# Redesigning a minibinder for ResA

The target was the thiol-disulfide oxidoreductase ResA from Alteromonadaceae.

Target sequence: MIFISSLAHAAEPDAPTKAKLKMAPQWSLFDAQGNEVKSSDFKGKPLVIHFWATWCPYCKKLQPGLDKLYKKYQAQGLQMIAISSLEEEDAKPQEELTARGISFKTLINGDKVGMEKFFVSGTPTTFFINAQGQVVVATRLSDPNDPRLEQVVKSLLPN

Starting binder sequence: QEYIYLGFFKKYFKEVKKRIPDITREQFGAAFEAFQALNPDADEEELSRRFAANLDPIVAYLREQQ

Every structure and outcome here came from computational prediction, and none was measured.

## Step 1: F13L+E33F

In the binder's first helix, F13 grazed target E88. In its second, E33 lay against target P57 and Y58 and formed a salt bridge with K61. Predicted binding was far weaker, so the starting sequence remained the working design.

L13 made no lasting target contact, while F33 kept the packing without the salt bridge. The missing charge may have mattered, as may a disturbance to the binder's fold from shrinking F13.

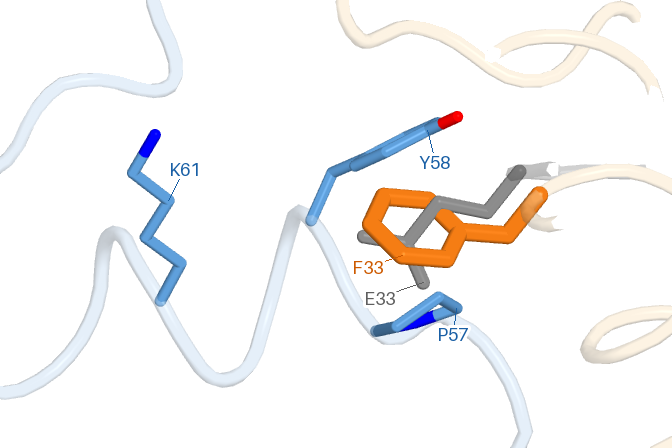
E33F beside target P57, Y58 and K61, with the old side chain gray, the new one orange and target residues blue. Each close-up shows one of several predicted models, with close polar atoms joined by dashes; a bond that most other predictions lack is treated as absent in the text.

## Step 2: K10E

Binder K10, in the first helix, rested against target L86. Reversing its charge was predicted to be deleterious, and lysine stayed.

E10 still touched L86, but hydrogen bonds from binder Y3 to target T125 and binder Q36 to target Y58 disappeared. Glutamate may have been a poor neighbor for the target's acidic E87 and E88.

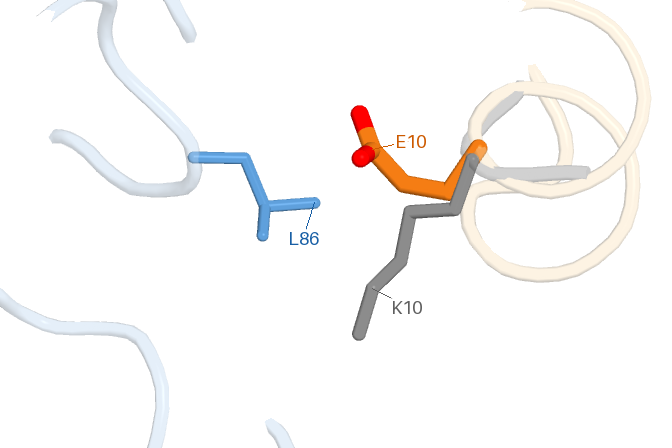
K10E next to target L86.

## Step 3: Q36R

Q36, in the binder's second helix, both packed against and hydrogen-bonded to target Y58. The change brought a predicted loss and was dropped.

Arginine kept the hydrogen bond but lost the packing, suggesting that the shorter glutamine fitted better. A new hydrogen bond between binder Y5 and target R140 evidently did not compensate.

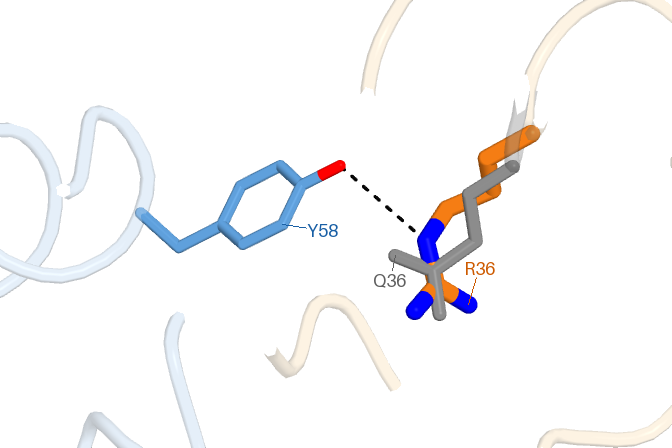
Q36R beside target Y58.

## Step 4: L6F

L6, in the binder's first helix, touched target W55, S121 and G122 and shared a backbone hydrogen bond with S121. Predicted binding was stronger, and L6F entered the working design.

Phenylalanine preserved those contacts and also reached target L86, M115, V120 and T123, while binder Y5 gained contacts with target S121 and R140. The larger ring probably filled a mostly hydrophobic hollow more completely.

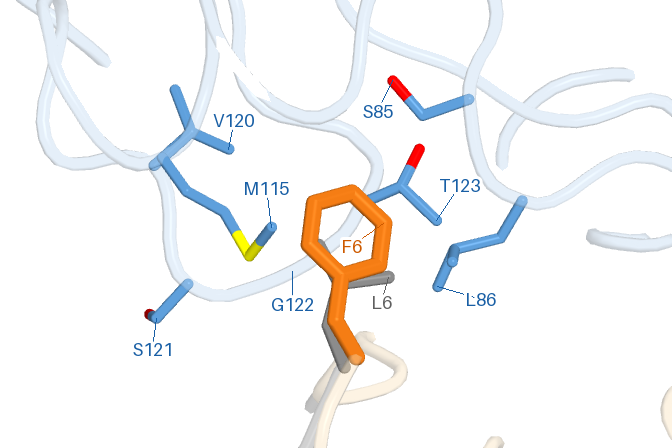
L6F among target S85, L86, M115 and V120 through T123.

## Step 5: E26D

Binder E26, in the second helix, formed a salt bridge with target K60. Predicted binding was essentially unchanged, and glutamate was retained.

The shorter aspartate lost the bridge and sat near the like-charged target E96. The contacts did not explain why this cost so little.

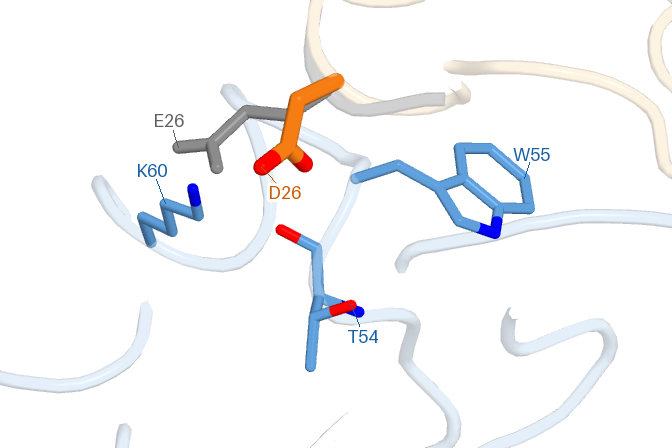
E26D near target T54, W55 and K60.

## Step 6: F6L+K10M

Binder F6 occupied the hollow beside target W55, and binder K10 leaned on target L86. Together the changes reduced predicted binding, and neither was kept.

M10 still touched L86, but L6 lacked the ring's contacts with target W55, M115, V120 and T123. Given step 4, losing the ring was the likely cause, though methionine's own effect remained unknown.

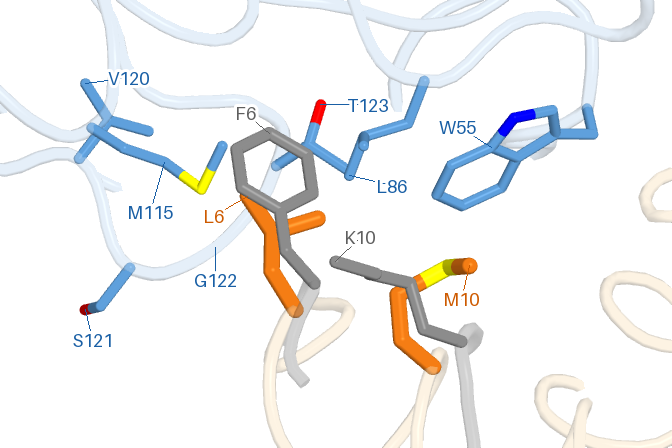
F6L+K10M with target W55, L86, M115 and V120 through T123.

## Step 7: F9R+R25E

Binder F9, in the first helix, lay against target W55. Binder R25, in the second, touched target W55, E87 and E88 and hydrogen-bonded to L86 and E88. The predicted loss was large, and the pair was discarded.

R9 still met W55, but E25 only brushed E88, and binder E26 lost its salt bridge. Repulsion from the target's glutamates was a plausible cause, as was placing a charge where F9 had provided nonpolar packing.

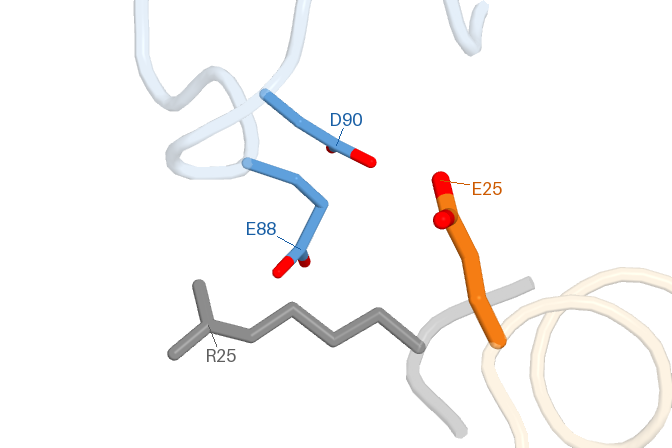
R25E near target E88 and D90, with the old binder laid onto the new pose.

## Step 8: E2G+A30N

E2, in the binder's N-terminal loop, touched target Y58, paired with K61 and hydrogen-bonded to S142. Binder A30, in the second helix, had no consistent target contact. Predicted binding improved, and both changes were carried forward.

G2 held S142 through its backbone, and N30 just reached target P57. Binder Q1 gained contacts with target R140 and L141, while binder E33 regained its salt bridge to K61. Glycine may have let the loop settle, but its effect was not separated from asparagine's.

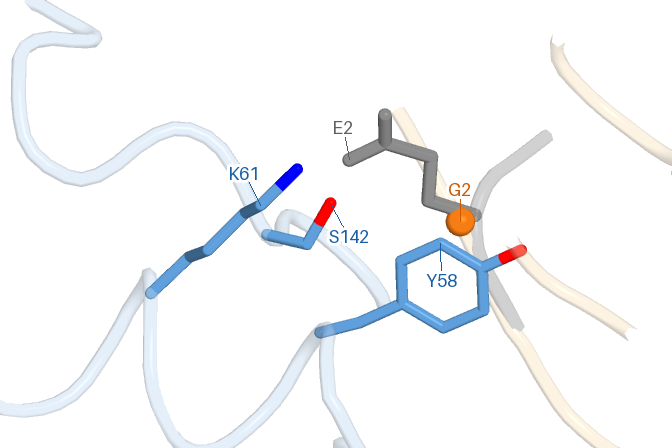
E2G with target Y58, K61 and S142.

## Step 9: Y5F+F9W

Y5, in the same binder loop, touched target S121 and hydrogen-bonded to R140, while binder F9 contacted target W55. Predicted binding was weaker, leaving the working design as it was.

Both new rings kept their packing partners, but F5 had no hydroxyl to offer R140. That loss, or tryptophan's extra bulk, could have accounted for the result.

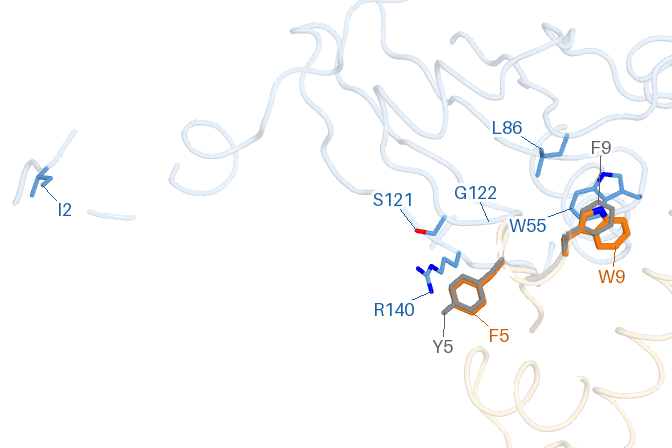
Y5F+F9W with target residues including W55, L86, S121 and R140.

## Step 10: I4P+T24S

Binder loop residue I4 sat against target W55 and Y58 and shared a backbone hydrogen bond with T123. Binder T24, just before the second helix, skimmed target E88. The pair was predicted to be strongly deleterious and was rejected.

The binder could no longer be placed reliably, so its contacts were unknown. Proline was the likelier culprit, since it restricts the backbone and lacks the amide hydrogen used in backbone pairing.

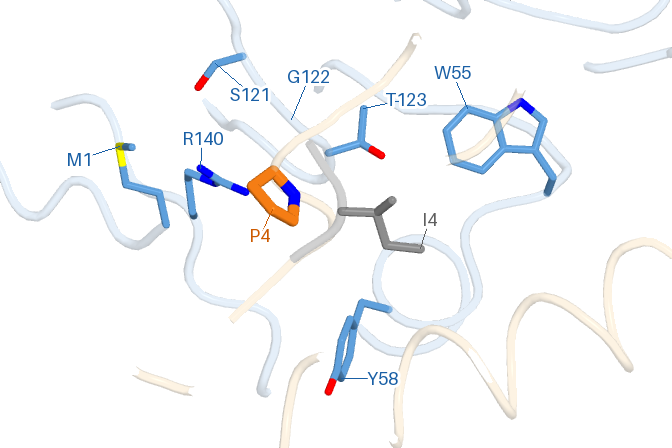
I4P with target residues including W55, Y58 and T123.

## Step 11: Q1G

The binder's first residue touched target L141 and hydrogen-bonded to the backbone of R140. Removing its side chain was predicted to be neutral, and glutamine stayed.

G1 made only glancing contact with target S142, while binder Y5 gained packing against R140. The terminal side chain apparently contributed little that could not be offset.

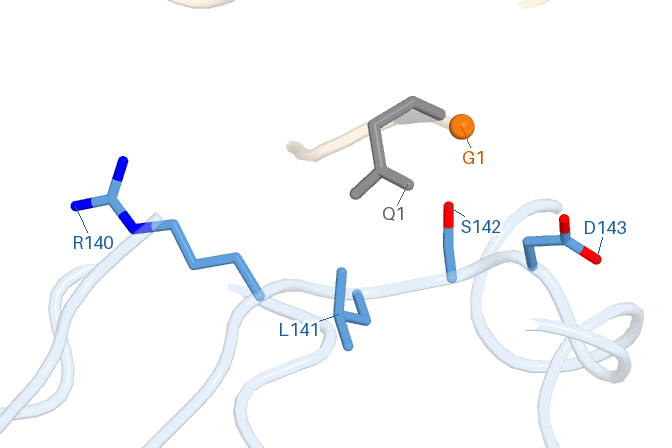
Q1G beside target R140 through D143.

## Step 12: I4Y

Binder I4 still nestled against target W55 and Y58, its backbone paired with T123. Tyrosine reduced predicted binding and was not adopted.

Y4 kept these interactions and added target C56 and P57. However, binder Y5 lost its hold on target S121 and R140, and binder E44 lost a salt bridge to R140. The bulky ring may have displaced its neighbors.

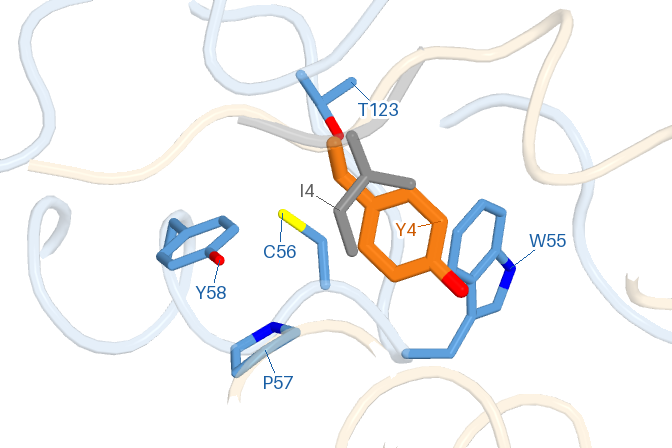
I4Y with target W55 through Y58 and T123.

## Step 13: E45Q

E45, in the binder's third helix, made no persistent contact with the target. Predicted binding was about the same, so the working design kept glutamate.

Q45 was equally uninvolved, suggesting that this charge mattered little to the interface.

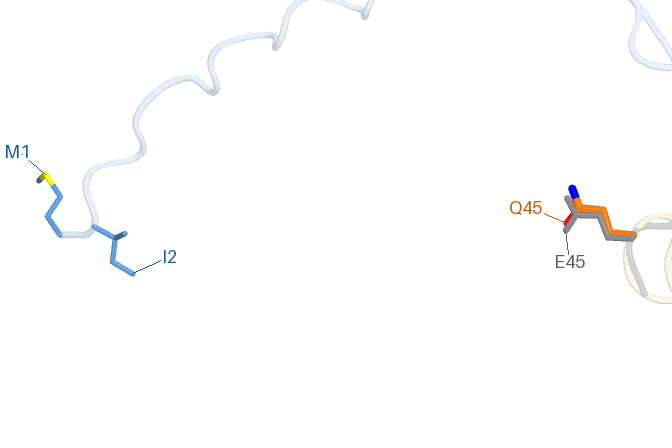
E45Q with target M1 and I2.

## Step 14: F9Y+E33M

Binder F9 touched target W55, while binder E33 met target P57 and Y58 and paired with K61. The result was a predicted loss, and both changes were set aside.

Y9 additionally reached target L86. M33 kept the packing but lost the salt bridge, and binder Y3 lost its hydrogen bond to target T125. As in step 1, removing the charge at position 33 may have hurt, although neither step isolated it.

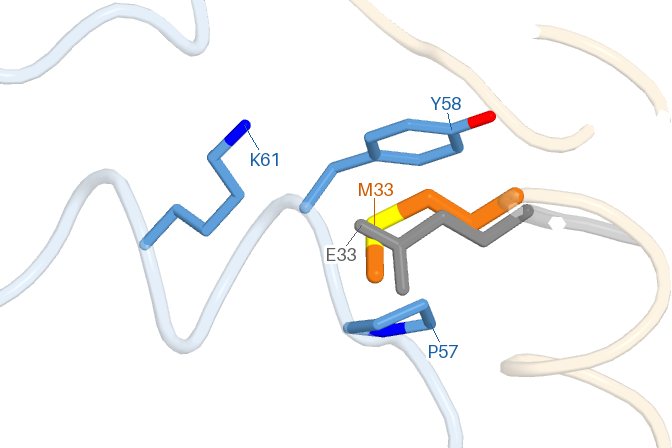
E33M beside target P57, Y58 and K61.

## Step 15: D22N+R25F

Binder loop residue D22 had no stable target contact. Binder R25 lay along target W55, E87 and E88, hydrogen-bonding to the backbones of L86 and E87. The pair was predicted to be beneficial and joined the working design.

N22 stayed off the interface. F25 gave up arginine's hydrogen bonds but packed against W55, L86, E87 and E88, with its backbone bonded to E88. Binder F9 also reached L86, though binder F6 lost target V120. A fuller aromatic cluster around W55 was the likely explanation, but a contribution from D22N could not be excluded.

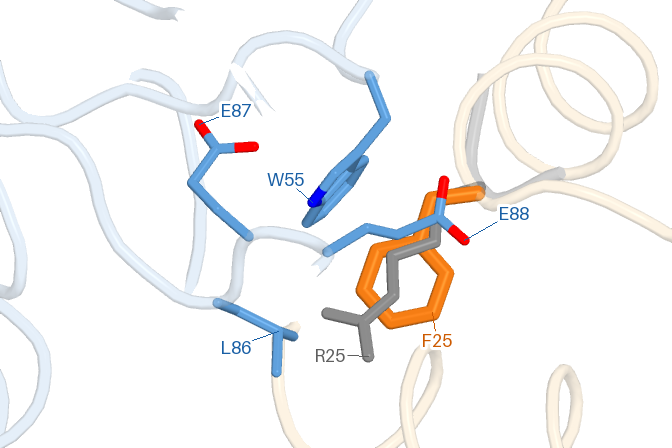
R25F with target W55, L86, E87 and E88.

## Step 16: Y3F+Q36I

Binder loop residue Y3 touched target G122, T123, P124 and R140 and hydrogen-bonded to the G122 backbone. Binder Q36 lay against target Y58 and hydrogen-bonded to it. Predicted binding fell sharply, and neither change was kept.

F3 preserved the packing but lost the hydrogen bond, while I36 scarcely reached Y58, which also lost contact with binder F32. Either missing polar group could have been responsible.

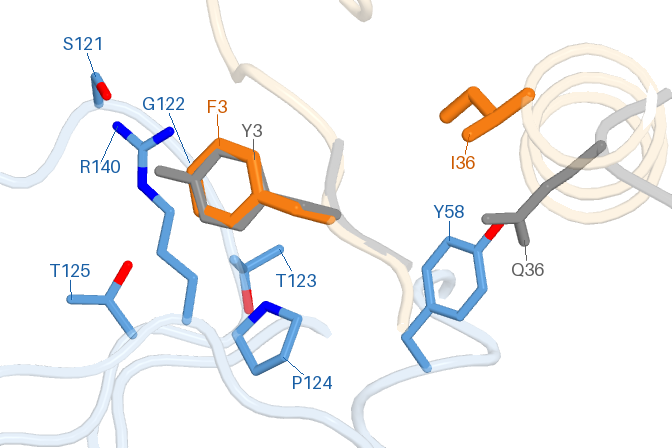
Y3F+Q36I with target Y58, S121 through T125 and R140.

## The final design

The best design came from step 15 and carried L6F, E2G+A30N and D22N+R25F. Its predicted binding was far stronger than that of the starting design, and its interface was modelled with confidence.

Final binder sequence: QGYIYFGFFKKYFKEVKKRIPNITFEQFGNAFEAFQALNPDADEEELSRRFAANLDPIVAYLREQQ

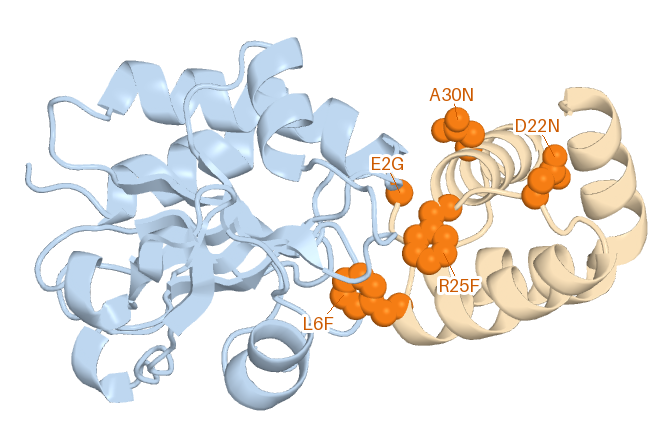
The final complex, with the target pale blue, the binder pale orange and side chains that differ from the start as orange spheres.

## What this target wants from a binder

The predictions favored backbone hydrogen bonds from binder positions 4 and 6 to target T123 and S121, supported by hydrophobic packing around target W55 and L86. Phenylalanine at binder position 6 had the clearest support, and isoleucine suited position 4 better than tyrosine. Binder F9 and F25 completed the cluster, though they were tested only in paired changes.

Around that core, the favored designs kept polar partners: binder Y3 with target G122, binder Y5 with target R140, binder E33 with target K61, and binder Q36 with target Y58. Of these, only Q36 was tested alone. Binder G2, N22 and N30 arrived in beneficial pairs, while positions 1, 26 and 45 tolerated the changes tried.

The predictions argued against tyrosine at binder position 4, glutamate at 10 and arginine at 36. Paired changes also suggested avoiding proline at 4, an acid at 25 facing the target's glutamates, and nonpolar replacements for the polar partners around the core.